User: The target is a DUF1540 domain-containing protein from Bacillota.

Target sequence: MAELTCSVNTCASHNGGYCCRNSIKIDGHSAVMKDQTFCGSFQQKTGGAVNAACGSTPNPHMEIRCSASHCAHNQGGHCSAENVTVSGGSVTEMTETICDSFEAR

Starting nanobody, numbered sequentially: QVQLVESGGGLVQPGGSLRLSCAASGFTFSSYAMNWYRQVPGQGLEWVTSIFTKGRTRYADSVKGRFTVSRDNPKSTVSLQMNSLKPEDTGVYYCMARDARNGDSLHWGQGTQVTVSS

This is the structural model for those sequences.
């Protein structure tokens, strides 16, 4: 379980700097740098049906699955970092998102 | 077959400018985010800039304000305008294409040498 901070305000699961999902996946199995990572759980907000899971309570602690095997925090496909930051801002595609906590082994 | 071919490298004095080009073939160019990386002597590979499918750009802090990336989808090319070059910018510059739809499909070019020296 990790604390997740997320600046991707165009994501359907984003609320107030955090993510409302119970788990996310960070992708980028070939990544050797953080800019080659992305949040694979990103879904762009659409007008009528956003954040249904966020409507009740946000999850302050996350299970973070990770395919970026070159990250020092990746332990068996899970993130071992205590605090994880996902950045991107007002993006429209998932590959514009970045795991800022990526550290190359 | 996928090909990325960089060109435009060379020797330039500090403060000078170069324009790199990357010609792409063998894939749907407009569906790929395009990236520039560089291999700096004595260091590992460094991300320089990205341009996404709709034209949004990002830059490494070390090049922001000096470098400008652009893409021409009809010509399947991405370009990197490098101004105010410093000796620290010396390296082999690589073009990389990443499929915006799945994110894990990566293609690399062969690189072009940029040398900034007086």
């Amino acid at each position: 379980m990790a604390e997740l901070t997320c600046s991707v305000n165009t994501c359907a699961s984003h609320n107030g700097g955090y993510c409302c999902r119970n788990s996310i996946k960070i992708d980028g199995h070939s990544a050797v740098m953080k800019d080659q990572t992305f949040c694979g759980s990103f879904q762009q907000k659409t007008g009528g049906a956003v954040n249904a899971a966020c409507g009740s309570t946000p999850n302050p602690h996350m299970e973070i699955r990770c395919s970026a095997s070159h990250c020092a925090h990746n332990q068996g496909g899970h993130c071992s970092a205590e605090n994880v930051t996902v950045s991107g801002g007002s993006v429209t595609e998932m590959t514009e998102t970045i795991c800022d906590s990526f550290e190359a082994r | 077959q996928v090909q990325l071919v960089e060109s435009g490298g060379g020797l330039v004095q500090p403060g000078g400018s170069l324009r790199l080009s990357c010609a792409a073939s063998g894939f749907t160019f407009s569906s790929y985010a395009m990236n520039w990386y560089r291999q700096v002597p004595g260091q590992g590979l460094e991300w320089v800039t990205s341009i996404f499918t709709k034209g949004r750009t990002r830059y490494a802090d070390s090049v922001k304000g000096r470098f400008t990336v652009s893409r021409d989808n009809p010509k399947s090319t991405v370009s990197l305008q490098m101004n105010s070059l410093k000796p620290e910018d010396t390296g082999v510059y690589y073009c990389m294409a990443r499929d915006a739809r799945n994110g894990d499909s990566l293609h690399w070019g062969q690189g072009t040498q940029v040398t900034v020296s007086s």

All structures and binding changes here are computed, and none has been confirmed by measurement.

The first candidate carries T53A and R58W in CDR2. The starting nanobody has no reliable pose, so neither old residue has known contacts. Is this variant predicted to out-bind it?

Reply: No, it falls short. Its pose is also uncertain, so contacts cannot explain the loss, and neither mutation can be singled out. The starting design remains the running best.

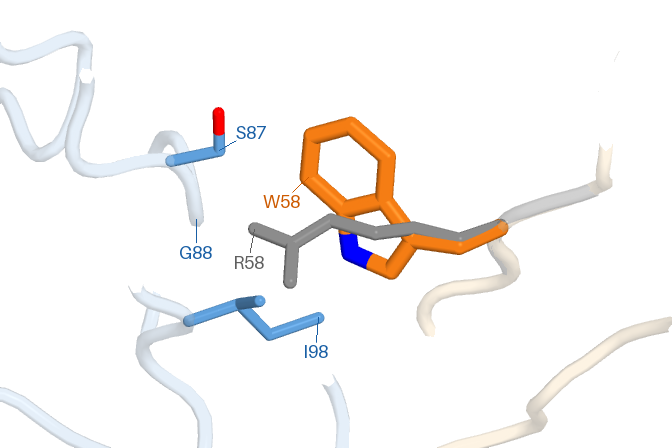
T53A/R58W at binder position 58, near target S87, G88 and I98, with the old side chain gray, the new orange and the target blue. These views use one predicted model apiece and draw its polar contacts as dashes; the text goes by what most predictions agree on, which may be fewer bonds.

User: G103Y changes a CDR3 glycine, again without known contacts. Is the target expected to be bound less tightly?

Reply: Yes, less tightly. There is still no dependable pose to show why, and the mutation is dropped.

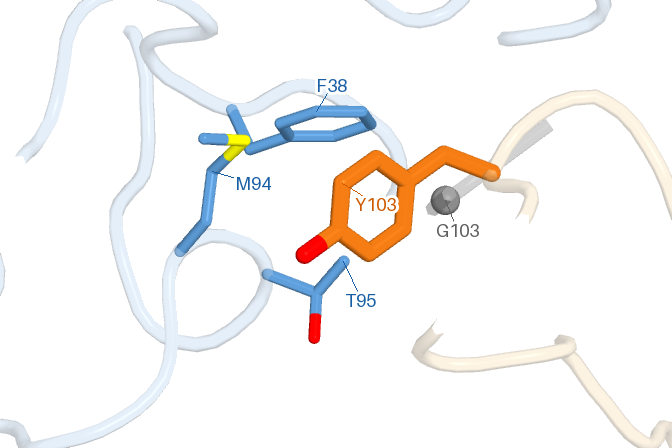
G103Y with target F38, M94 and T95.

User: F52W in CDR2 comes with D99S in CDR3, neither old residue having assignable contacts. Is that a predicted gain, loss or neutral change?

Reply: A gain, and this becomes the running best. A confident pose appears, with W52 lying against target E93, T95 and E96 and hydrogen-bonding to T95, while S99 only grazes T95. Tryptophan offers a broader ring and a hydrogen-bond donor, and losing aspartate may ease the approach to an acidic patch. Either mutation could be responsible.

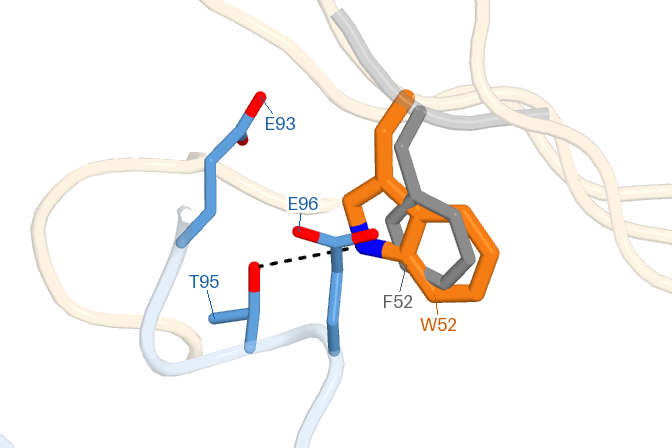
F52W with target E93, T95 and E96.

User: Next is R98K. Binder R98 hydrogen-bonds to the backbone of target D35, Q36 and T95 and rests against Q36 and T95. Can the variant out-bind the running best in the model?

Reply: No, it ties, so R98 stays. Lysine loses the Q36 bond, keeps the other contacts and reaches target F38. Elsewhere, binder Y37, K54 and A100 gain contacts with target D35, E93 and M94, respectively. Either long, positive side chain seems able to serve these backbone carbonyls.

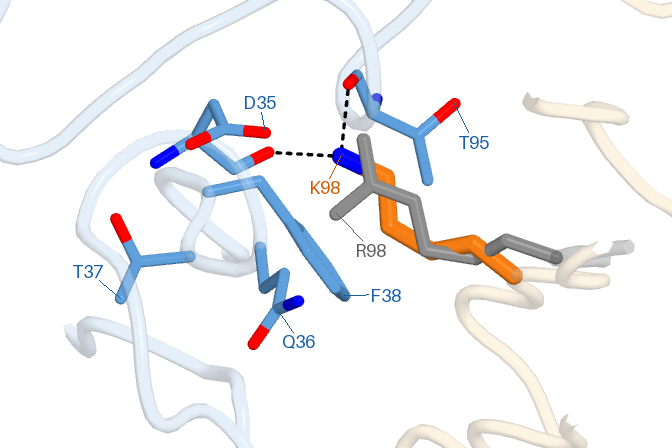
R98K with target D35, Q36, T37, F38 and T95.

User: Binder K54 only brushes target T92 and E93. Will predicted binding be weaker after K54S?

Reply: No, about equally tight. Serine still skims E93, though binder R98 loses its bond to the target's T95 backbone. The lysine side chain probably contributes little, and the running best is unchanged.

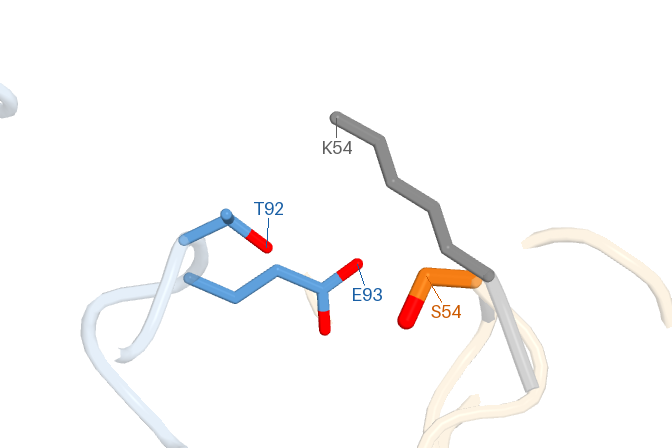
K54S with target T92 and E93.

User: Binder R58 hydrogen-bonds to the backbone of target G88 and E96. How would you label R58I's predicted effect: gain, loss or neutral?

Reply: A large loss, with no reliable pose left. Isoleucine is shorter, and its side chain cannot donate hydrogen bonds, which likely leaves those carbonyls without a partner. R58 is kept.

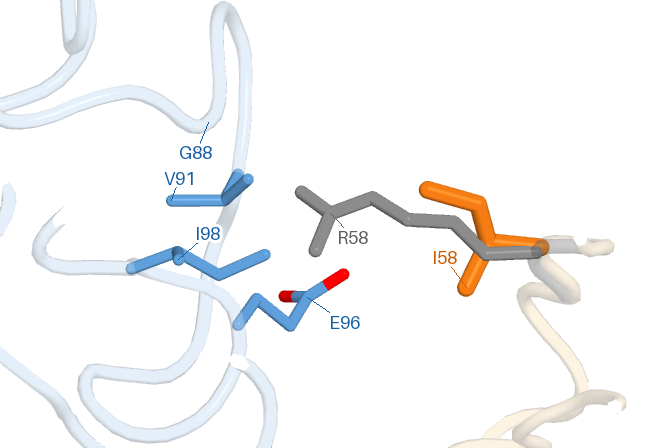
R58I with target G88, V91, E96 and I98.

User: R98W replaces the arginine that bonds to the backbone of target D35, Q36 and T95. Is it expected to beat the running best?

Reply: No, it falls far short, and the pose becomes uncertain. Since lysine is tolerated, this site probably needs a slender, flexible, positive side chain, which a rigid ring cannot imitate.

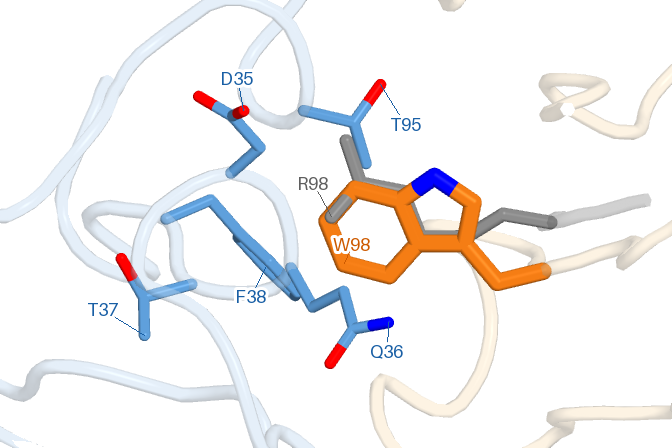
R98W with target D35, Q36, T37, F38 and T95.

User: Binder A100 makes only glancing contact with target E93 and T95. Does the model have the target bound less tightly after A100Y?

Reply: Yes, less tightly, so alanine stays. The variant has no trustworthy pose. Tyrosine may be too bulky here, as light contact need not mean spare room.

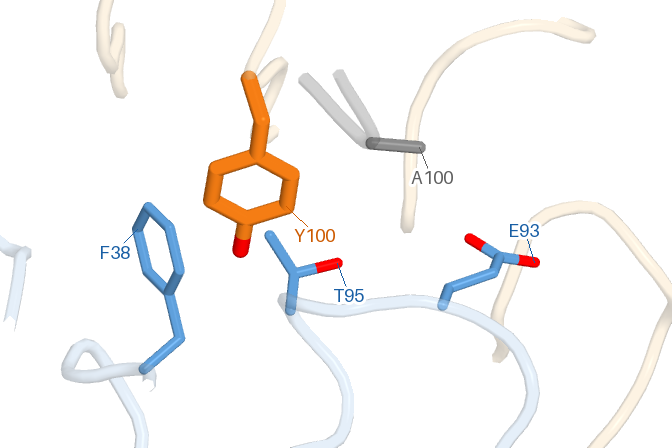
A100Y with target F38, E93 and T95.

User: L106S changes a CDR3 leucine that sits against target S30. Is the prediction gain, loss or neutral?

Reply: Loss, and the pose is no longer dependable. Small, polar serine probably cannot cover the surface that leucine does, or may support the loop less well. L106 remains.

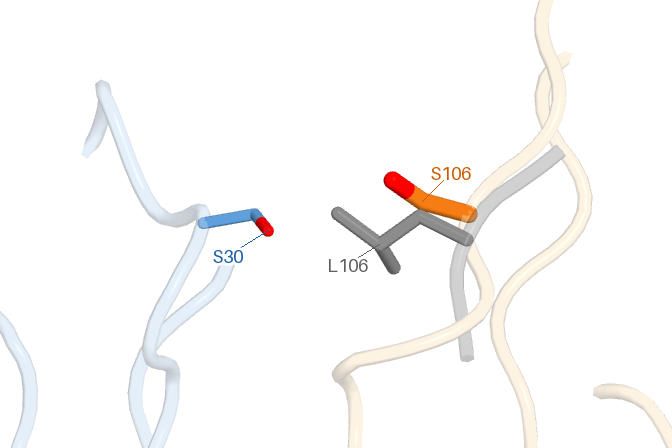
L106S with target S30.

User: In the running best, G103 lightly touches target F38 and T95. Can G103D improve predicted binding?

Reply: Yes, it can, and it is carried forward. D103 lies against target D27 and H29 and hydrogen-bonds to S67 and the G28 backbone, despite D27's like charge. Binder D104 gives up its bonds to the target's G28 and H29 backbone, but also escapes D27. Binder K54 gains a backbone bond to target E93, and A100 meets target F38. The loop seems to resettle around a short polar anchor, which the earlier tyrosine presumably could not supply.

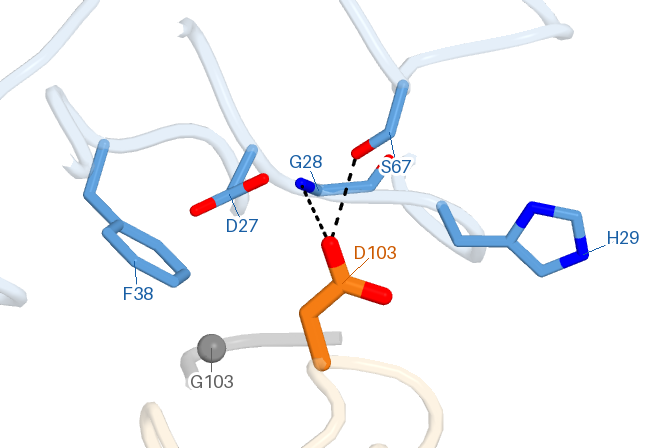
G103D with target D27, G28, H29, F38 and S67.

User: Binder D104 now just skims target H29 and S30. Is binding expected to weaken with D104G?

Reply: No, it tightens, giving a new running best. G104 hydrogen-bonds through its backbone to target H29. Binder D103 trades its earlier hydrogen bonds for backbone-to-backbone bonds with target G28 and H29 and a salt bridge to K25, while binder R98 loses its bond to target Q36. Glycine likely lets the two loops pair closely, and it removes a negative charge near target D27.

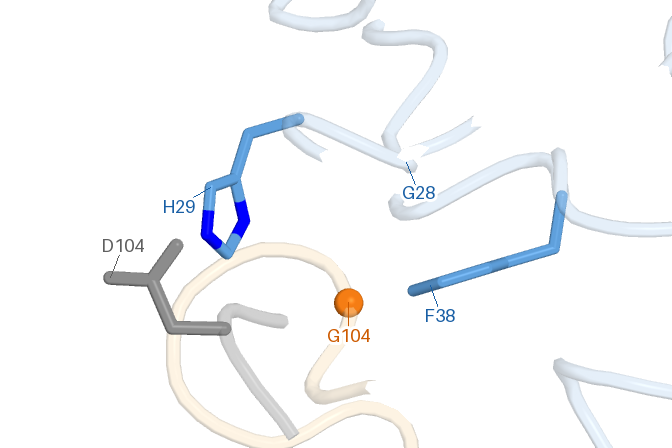
D104G with target G28, H29 and F38.

User: Now take W52Y with G104L. Binder W52 covers target E93, T95 and E96 and bonds to T95's side chain and backbone; G104 bonds to target H29. Predicted gain, loss or neutral?

Reply: A large loss, without a credible pose, so both are dropped. Tyrosine may not reproduce tryptophan's fit, and leucine may crowd the paired loops, but their effects cannot be separated.

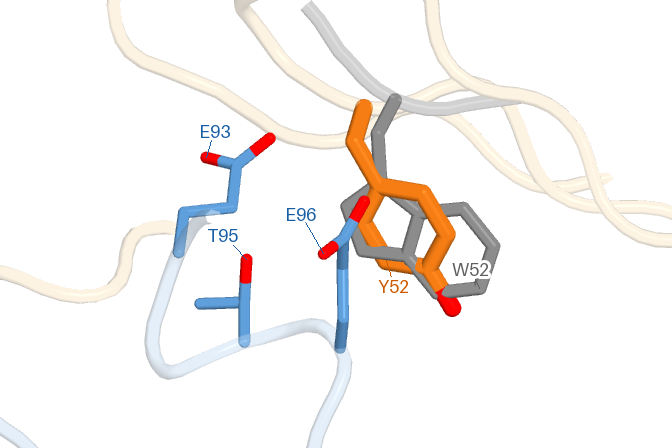
W52Y with target E93, T95 and E96.

User: R58W comes alone here. Binder R58 bonds to the backbone of target G88 and E96 and also leans on E96. Is the variant predicted to out-bind the running best?

Reply: No, it falls far short and has no reliable pose. With both isoleucine and tryptophan failing, hydrophobic bulk seems no substitute for arginine's reach, charge and multiple donors.

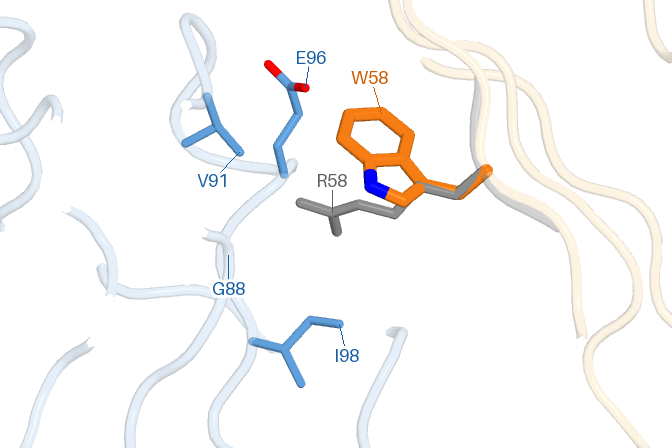
R58W with target G88, V91, E96 and I98.

User: Consider D103Y with L106K. Binder D103 forms a salt bridge with target K25, touches D27 and S67 and pairs with the G28 and H29 backbone. L106 rests on target S30 and Q36. Will modelled binding be less tight?

Reply: Yes, much less, and the pose is uncertain. Tyrosine cannot form the salt bridge, and lysine puts a charge where leucine packed. Either could be to blame, and neither is kept.

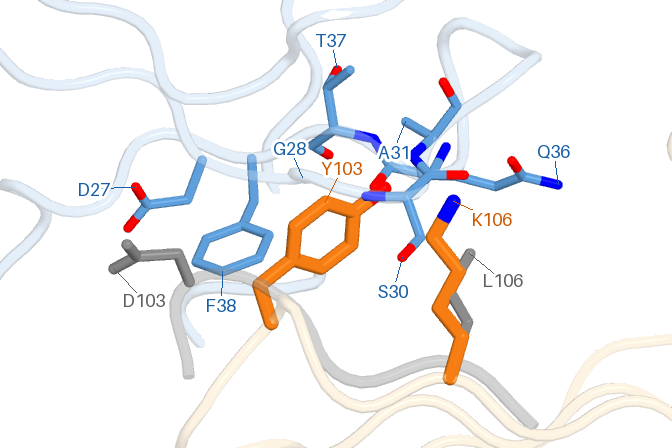
D103Y and L106K with target D27, G28, S30, A31, Q36, T37 and F38.

User: Another candidate combines T53H and R56N. Binder T53 sits against target E93, bonding through both backbone and side chain. R56 forms a salt bridge with target E96 and bonds to the S90 backbone. Which label does the prediction give: gain, loss or neutral?

Reply: A large loss. H53 still touches and bonds to E93 but lacks the backbone bond, and N56 keeps only a hydrogen bond to E96. Binder W52 and K54 lose backbone-mediated bonds to target T95 and E93, and D103 stops packing against target D27. The missing salt bridge and a disturbed CDR2 are plausible causes, though neither mutation is isolated. Both are discarded.

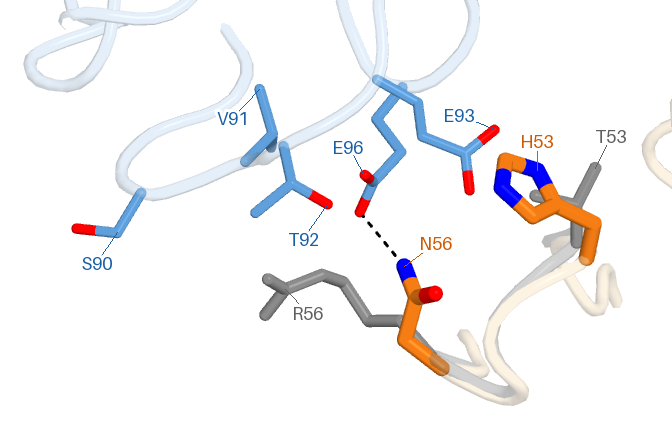
T53H and R56N with target S90, V91, T92, E93 and E96.

User: G104P replaces the glycine whose backbone bonds to target H29. Can it out-bind the running best, by prediction?

Reply: No, it falls far short. Proline makes no lasting contact. Binder D103 loses its salt bridge to target K25 and moves off D27, although R98 regains its bond to target Q36. Proline is rigid and lacks a backbone NH, so it probably disrupts the pairing that glycine allows.

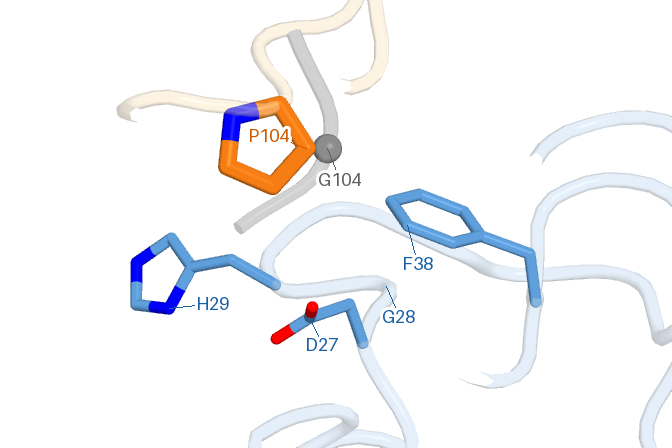
G104P with target D27, G28, H29 and F38.

User: Which design is best overall, and what does this target want from a binder?

Reply: The best carries F52W, D99S, G103D and D104G. It has a confident modelled interface and is predicted to bind far better than the start.

Final sequence: QVQLVESGGGLVQPGGSLRLSCAASGFTFSSYAMNWYRQVPGQGLEWVTSIWTKGRTRYADSVKGRFTVSRDNPKSTVSLQMNSLKPEDTGVYYCMARSARNDGSLHWGQGTQVTVSS

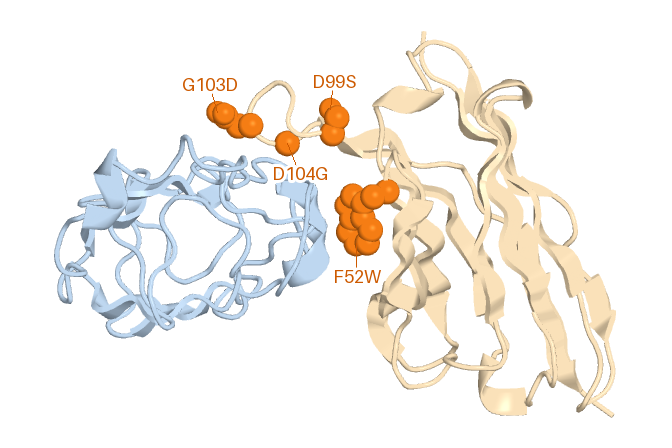
The final complex, with the target pale blue, the binder pale orange and the side chains that differ from the start as orange spheres.

In CDR2, the predictions favor W52 against target E93, T95 and E96, T53 bonding to E93, and arginines at 56 and 58 reaching E96 and nearby backbone carbonyls. R58 has the clearest support, since the others change only in pairs. Position 54 tolerates serine.

In CDR3, they favor a long, positive side chain at 98 for the target's D35 and T95 backbone, a small residue at 100, and leucine at 106 against target S30 and Q36. Aspartate at 103 and glycine at 104 suit the target's K25 and its G28–H29 backbone. Framework residues Y37, L45 and W47 cover the patch formed by target M33, D35 and Q36, though no candidate tests them.

The predictions argue against hydrophobic replacements for R58, bulky rings at 98, 100 or 103, proline or aspartate at 104, and serine at 106. Overall, they favor positive hydrogen-bond donors facing the target's acids and carbonyls, and a CDR3 flexible enough to pair with its backbone.